Mutating an antibody Fv against a barstar domain protein

The target is a barstar (barnase inhibitor) domain-containing protein from Arenimonas: MSLHPLQSLLVEPDQSGAFYLTASDLGPLLDAAEGLGFRCVTVDLADCTDKAGLLRQLAAAFAFPPGFGLNWDSLSDALCDLSWLPAEGYVLGLESPGALREDCPDDFATLVAVLEGVSLAWREAGRPFWSFIALPDDEFDALAP

The starting Fv, with heavy chain (HC) and light chain (LC) each numbered sequentially: VH: DVQLKQSGPGLVQPSQSLSITCTVSGFSLSSHLVHWVRQSPGKGLEWLGVIDTEDEPSYNAAFISRLTISKDNSKSQVFFKMNSLQANDTGIYYCGRDLGVFAIDYWGQGTSVTVSS VL: DIQMTQTTSSLSASLGDRVTISCRASQDVKNLLNWYQQKPDGTVKLLIYYASKLDSGVPSRFSGSGSGTDYSLTISNLEQEDIATYFCQQTFSSNPTFGGGTKLEIK

Backbone model:
């Protein structure tokens, strides 16, 4: 069996979680995940400045069924369920999070914690849930040091 | 069946307060958000605010200084109070249940409010 | 605030016609868009959420489409009960604004 190197990483549930990467790296990862038949969801957070807007965009992007409570617990429950979007693996791409990170840093930290918890729950089910947070190349380089 | 029943119509003098009680049945206020929206000849439909399942209100910024939304989950009642009414506040005020996708699927019958000028 | 524009304020059409109602946002609303129907007696009903998802019990002759700043509601095979005013609403921003409405009349 010969998998693309990115696909070899993506199929490993134990490696899944929430990760920062450069915006230019997101496309190839999404292409690799689509090649595996994974459910790929991207959310463009440009102009997203608060928790309520973030939760509404996530709900729309994952097509949450009615009954979503627009809070962190409901987000966690829905992302751990996804029975309406069955797949062997999931990839979430978050683009342009800068306004949210600057205006609501505590909410952004909570989002990352929820996504990490979702990955852990799916790991128990033997399926990866990946979250990739795309940053501009210069901002990503600043995080490295 | 889901219902939202609002207190009756109001004639309000300028600078006075408007109070509306929205009594709900067929769902729990602890599981669904409730929105307030008004409809006026001059401004059409305007979202005024919402109260969430954790009893926290959010308001349209234009109204935040004079609007209070609260609720009593045990009585299945949502309370709307708006102060300092002026003639351009004339319209029909609605409460509505959130489907869970920030969309109002069930609306109250409306409360007609006239502010004499 | 995000301005929602329904350029056509009034439409006349015949029974059985296909009607399209347009809604434009002043910025991208990321498909966070609802369509409502207000009957002449004032009752309001949700038709569509997430730009294209039908609410439960809404007839399949209604459909929503669009993305970015441009959205549409389409009614196929127009029926008498479709006499109403139709409103779009964006829910992307902290003030979920409505369009001005499009009144549909049947000849």
């Amino acid at each position: 069996m010969s998998l693309h190197p990115l696909q070899s990483l993506l199929v490993e549930p134990d490696q899944s979680g929430a990760f920062y990467l450069t915006a230019s790296d997101l496309g190839p990862l999404l292409d690799a995940a689509e090649g595996l038949g994974f459910r790929c969801v991207t959310v463009d957070l440009a102009d997203c400045t608060d928790k309520a807007g973030l939760l509404r965009q996530l709900a729309a992007a994952f097509a949450f069924p009615p009954g979503f409570g627009l809070n962190w617990d409901s987000l966690s429950d829905a992302l751990c369920d996804l029975s309406w979007l069955p797949a062997e693996g999931y990839v979430l791409g978050l683009e342009s999070p800068g306004a949210l990170r600057e205006d609501c840093p505590d909410d952004f930290a909570t989002l990352v914690a929820v996504l990490e918890g979702v990955s852990l729950a799916w790991r128990e089910a033997g399926r990866p849930f990946w979250s990739f947070i795309a940053l501009p190349d210069d901002e990503f380089d600043a995080l490295a040091p | 069946d889901v219902q939202l029943k609002q207190s009756g119509p109001g004639l309000v003098q300028p600078s006075q307060s408007l109070s509306i009680t929205c009594t709900v049945s067929g769902f729990s206020l602890s599981s669904h958000l409730v929105h307030w929206v008004r409809q006026s000849p001059g401004k059409g439909l305007e979202w005024l605010g919402v109260i969430d399942t954790e009893d926290e209100p959010s308001y349209n910024a234009a109204f935040i200084s004079r609007l209070t939304i609260s609720k009593d989950n045990s009585k299945s009642q949502v309370f709307f109070k708006m102060n300092s009414l002026q003639a351009n506040d004339t319209g029909i005020y609605y409460c509505g249940r959130d489907l869970g996708v920030f969309a109002i699927d069930y609306w109250g019958q409306g409360t007609s409010v006239t502010v004499s000028s | 605030d995000i301005q929602m524009t329904q350029t056509t304020s009034s439409l006349s059409a015949s029974l059985g016609d296909r009607v399209t109602i347009s809604c434009r946002a002043s910025q991208d609303v990321k498909n966070l868009l609802n369509w409502y129907q207000q009957k002449p007696d004032g009752t309001v009903k949700l038709l569509i959420y997430y730009a294209s998802k039908l609410d439960s019990g809404v007839p399949s002759r209604f459909s929503g489409s669009g993305s970015g700043t441009d959205y549409s509601l389409t009614i196929s095979n127009l029926e008498q009960e479709d006499i109403a005013t139709y409103f779009c609403q964006q829910t992307f921003s902290s003030n979920p604004t409505f369009g001005g409405g499009t009144k549909l009349e049947i000849k």

All structures and outcomes here are computed predictions, and none has been tested experimentally.

The first design is HC E54Q, in CDR-H2, where Glu54 only grazes target Asn71. This variant probably binds less strongly than the starting Fv, and its placement on the target is uncertain. Glutamine keeps the size but drops the charge, so the loss may be an attraction to nearby target Lys51. The mutation is not kept.

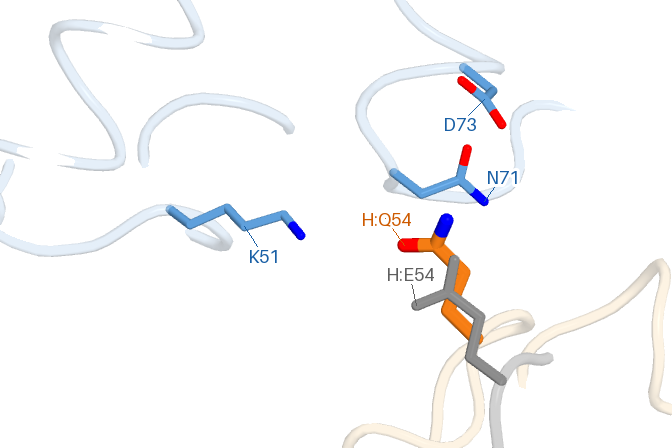
HC E54Q near target Lys51, Asn71 and Asp73, with the old side chain gray, the new one orange and target residues blue. Throughout, dashed lines are the polar contacts of just the one model drawn; the description keeps to bonds found in a majority of the models.

Next is LC Y50V + T91V. Tyr50, in CDR-L2, lies against target Ala59, Ala60 and Ala63 and hydrogen bonds to the Ala59 backbone, while the backbone of Thr91, in CDR-L3, hydrogen bonds to target Arg56. According to the prediction, this pair binds better than the starting Fv, making it the best design so far. Val50 contacts just Ala60, which LC Leu32 stops touching, and Val91 keeps the backbone bond. Compact nonpolar side chains may suit this alanine-rich helix, though neither mutation can be credited alone.

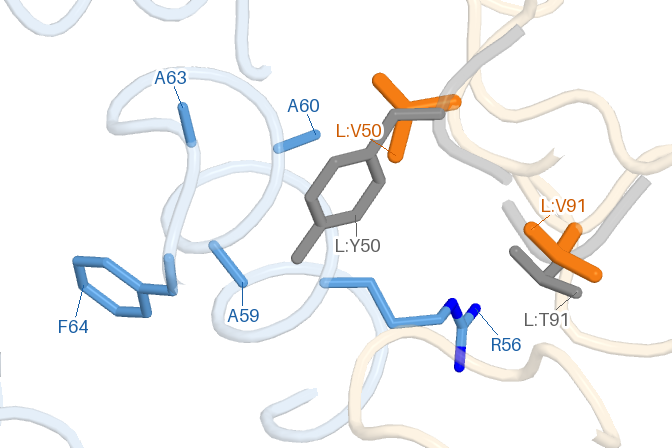
LC Y50V + T91V beside target Arg56, Ala59, Ala60 and Ala63.

HC F102E + LC S94G changes both CDR3 loops. Phe102 rests on target Arg56 and Leu70, and Ser94 skims target Asp50. The predicted interface becomes much weaker than in the best design so far, with no reliable binding geometry, and both mutations are dropped. Swapping a ring for a carboxylate beside a leucine is the likelier problem, although the glycine could also loosen its loop.

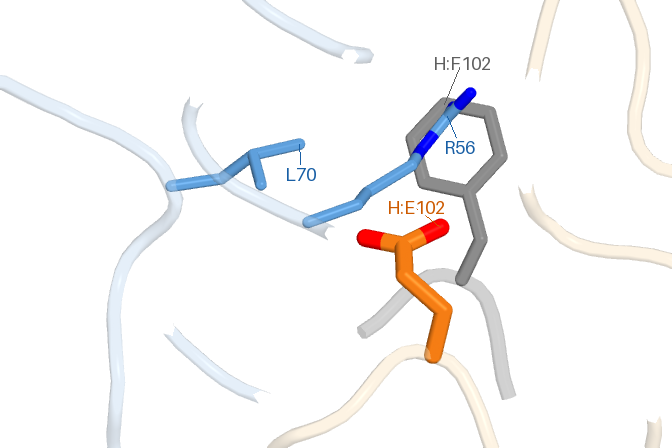
HC F102E with target Arg56 and Leu70.

LC F92Y adds a hydroxyl to a CDR-L3 ring that sits against target Asp47 and Gln57, at a position whose backbone hydrogen bonds to Arg56. Predicted affinity is far lower than for the best design so far, and the Fv has no convincing placement. The ring may fit too snugly to accept an extra atom, so Phe92 stays.

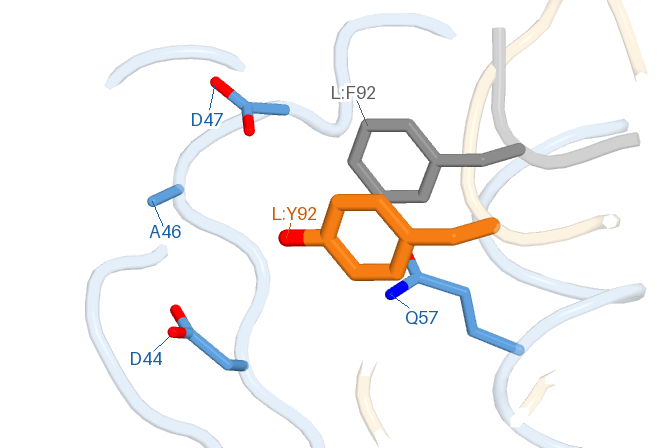
LC F92Y near target Asp44, Asp47 and Gln57.

The next design is HC G100L + LC K30R. Gly100, in CDR-H3, lightly touches target Ala59, Phe68 and Leu70, and Lys30, in CDR-L1, forms a salt bridge with target Asp44. With these mutations the Fv is expected to bind much worse than the best design so far, so the pair is discarded. The modelled complex is too uncertain to show contacts. Arginine preserves the charge, whereas leucine adds bulk where there was no side chain, making G100L the more plausible cause.

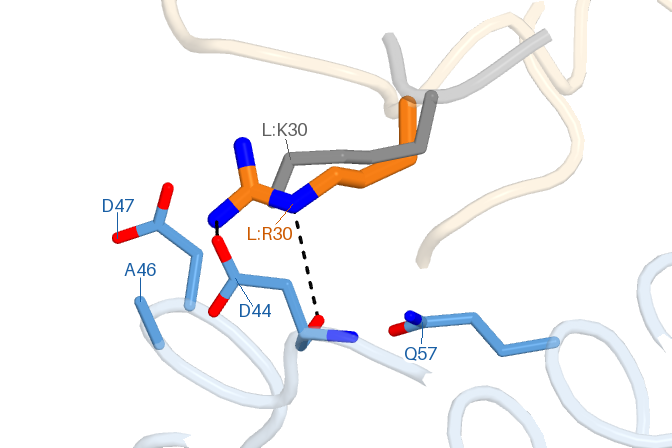
LC K30R near target Asp44, Asp47 and Gln57.

LC L32Y replaces a CDR-L1 leucine that leans on target Gln57. This variant probably binds far less strongly than the best design so far and is set aside. No dependable pose emerges, perhaps because the space against the target helix is shaped for leucine and cannot take a rigid ring.

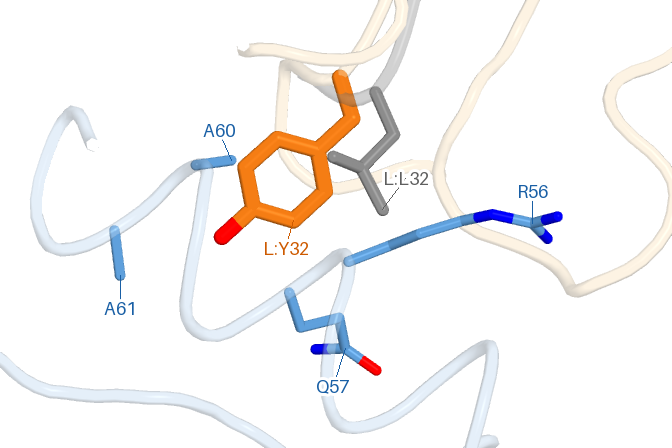
LC L32Y beside target Arg56, Gln57 and Ala60.

HC G100R returns to the glycine that brushes target Ala59, Phe68 and Leu70. The prediction puts its binding far below the best design so far, without settling on a pose. Both leucine and arginine have now appeared here in much poorer designs, suggesting that the loop needs glycine's small size or backbone freedom. Gly100 stays.

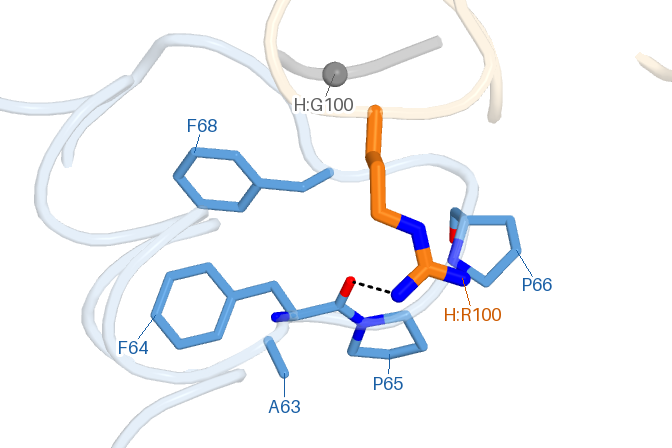
HC G100R near target Ala63, Phe64, Pro66 and Phe68.

In HC L33M + L99V, Leu33 of CDR-H1 starts out against target Leu70. Leu99 of CDR-H3 lies on target Pro66 and shares a backbone-to-backbone hydrogen bond with Gly67. The interface is predicted to become much weaker, and neither mutation is carried forward. The Fv's position is unresolved. Shorter valine might fall short of Pro66, or flexible methionine might fit Leu70 poorly, but their effects cannot be separated.

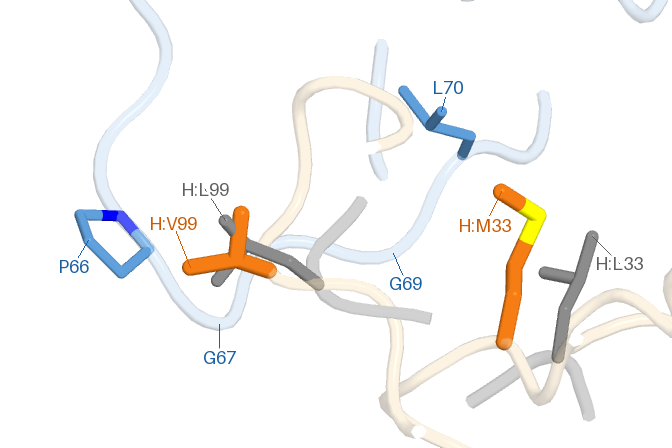
HC L33M + L99V with target Pro66, Gly67 and Leu70.

LC F92G removes the ring that contacts target Asp47 and Gln57. Computed affinity is far lower than for the best design so far, with no trustworthy pose, and the mutation is rejected. Glycine gives up the packing and may loosen the backbone that binds Arg56. Taken with F92Y, this suggests a site closely matched to phenylalanine.

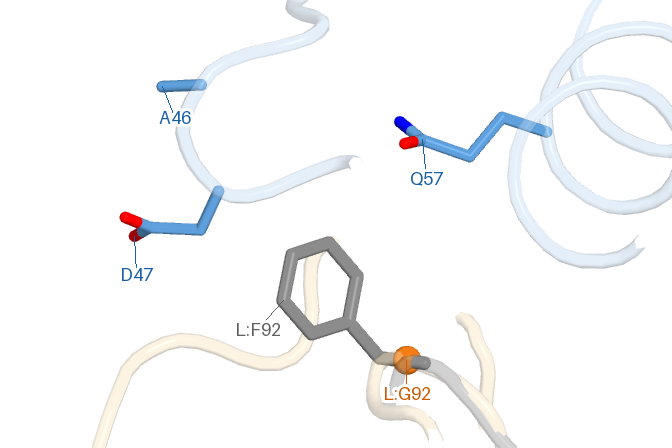
LC F92G laid onto the earlier design's pose, near target Ala46, Asp47 and Gln57.

LC V91Y alters a residue that meets target Arg56 through a backbone hydrogen bond. Carrying it, the Fv is expected to bind much worse than the best design so far, so Val91 remains. The docking is uncertain. Threonine and valine are similar in size and both support that bond, whereas tyrosine may push the loop out of position.

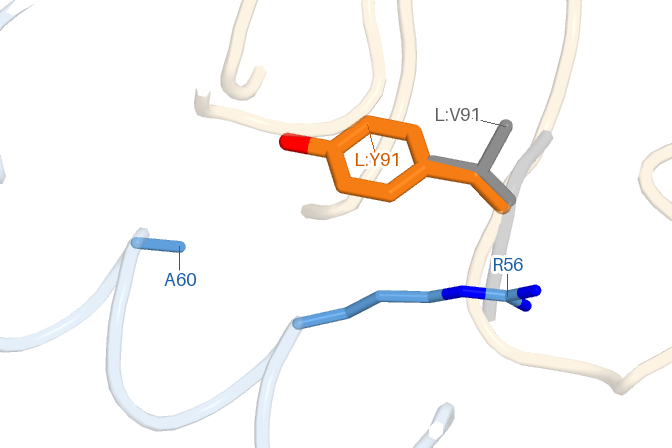
LC V91Y beside target Arg56 and Ala60.

LC K53Y changes a CDR-L2 lysine in marginal contact with target Ala63. It probably binds far less strongly than the best design so far, has no clear pose and is not kept. That slight contact does not explain so large a drop, though losing a positive charge against an acidic target could contribute.

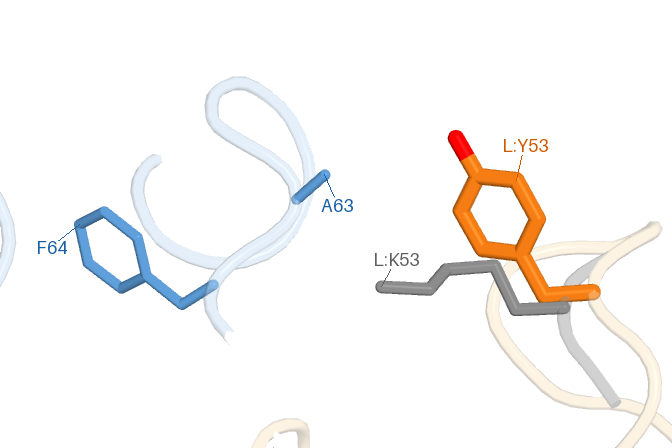
LC K53Y near target Ala63 and Phe64.

LC L32I swaps the leucine on target Gln57 for its isomer. According to the prediction, binding is much worse than for the best design so far, and the complex is poorly defined. Isoleucine is similarly hydrophobic but branches closer to the backbone, so, as with L32Y, shape seems to be the issue. Leu32 stays.

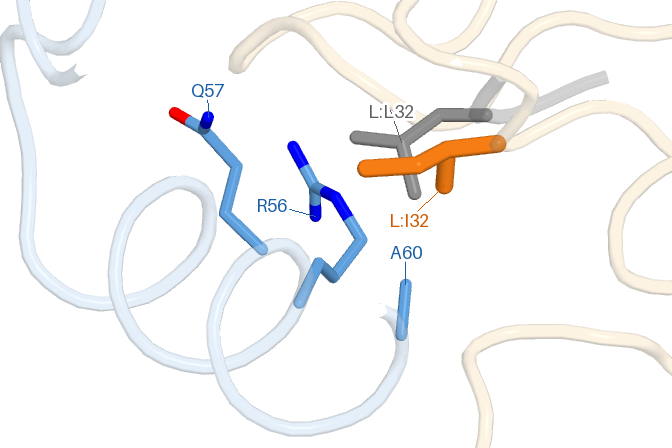
LC L32I beside target Arg56, Gln57 and Ala60.

LC K30R now appears alone, replacing the lysine paired with target Asp44. The predicted interface becomes stronger, and this is the new best design so far. Arg30 keeps the salt bridge, packs against Asp44 and hydrogen bonds to its backbone. The broad guanidinium group probably lets it engage side chain and backbone together. This also points to HC G100L as the liability in the earlier pair.

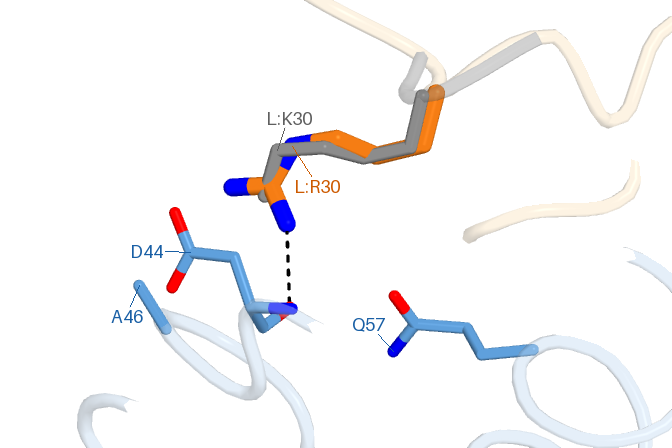
LC K30R with target Asp44, Ala46 and Gln57.

HC F102Y adds a hydroxyl to the ring lying on target Arg56 and Leu70. Predicted affinity is higher than for the best design so far, and the mutation is carried forward. Tyr102 touches the same residues, so the contacts do not explain the gain. Unlike glutamate, it preserves an aromatic face, which can stack with arginine and cover leucine.

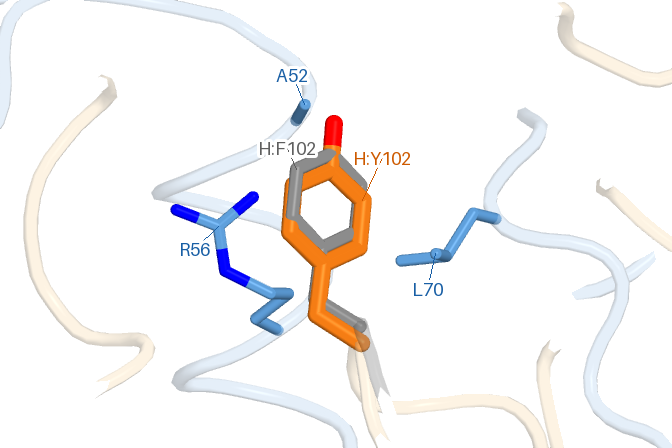
HC F102Y with target Ala52, Arg56 and Leu70.

HC D98I + LC F92Y changes a CDR-H3 aspartate that grazes target Leu70, along with the ring on target Asp47 and Gln57. With both, the Fv is expected to bind much worse than the best design so far, and the pair is dropped. No credible pose is found. F92Y was already damaging alone, so this says little about D98I.

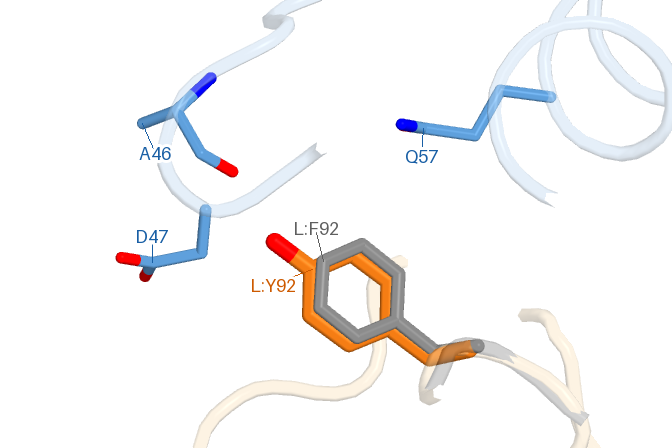
LC F92Y laid onto the earlier design's pose, near target Ala46, Asp47 and Gln57.

The best design overall carries HC F102Y and LC K30R + Y50V + T91V. It has a confidently modelled interface and is predicted to bind far better than the starting Fv: VH: DVQLKQSGPGLVQPSQSLSITCTVSGFSLSSHLVHWVRQSPGKGLEWLGVIDTEDEPSYNAAFISRLTISKDNSKSQVFFKMNSLQANDTGIYYCGRDLGVYAIDYWGQGTSVTVSS VL: DIQMTQTTSSLSASLGDRVTISCRASQDVRNLLNWYQQKPDGTVKLLIYVASKLDSGVPSRFSGSGSGTDYSLTISNLEQEDIATYFCQQVFSSNPTFGGGTKLEIK

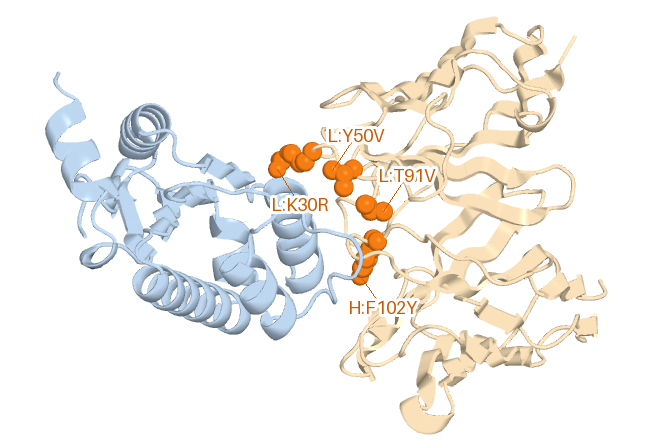
The whole final complex, with the target pale blue, the binder pale orange and side chains that differ from the start as orange spheres.

The predictions favor a binder that grips the target helix around Arg56, with backbone hydrogen bonds from LC Val91, Phe92 and Ser93 and an aromatic ring at HC 102, preferably tyrosine. Along that helix, they favor LC Phe92 and Leu32 against target Gln57, and valine at LC 50, on target Ala60, paired with valine at LC 91. On the neighboring target loop, HC Leu99 covers Pro66 and bonds to Gly67, while HC Leu33 meets Leu70.

Among polar contacts, they favor arginine at LC 30 for target Asp44 and glutamate at HC 54, which forms a salt bridge with target Lys51 in the final model, where HC Thr53 also hydrogen bonds to target Asn71. They argue against bulk at HC 100 or LC 91, tyrosine at LC 53, and probably an acid at HC 102. At LC 32 and LC 92, even conservative swaps are predicted to cost a great deal.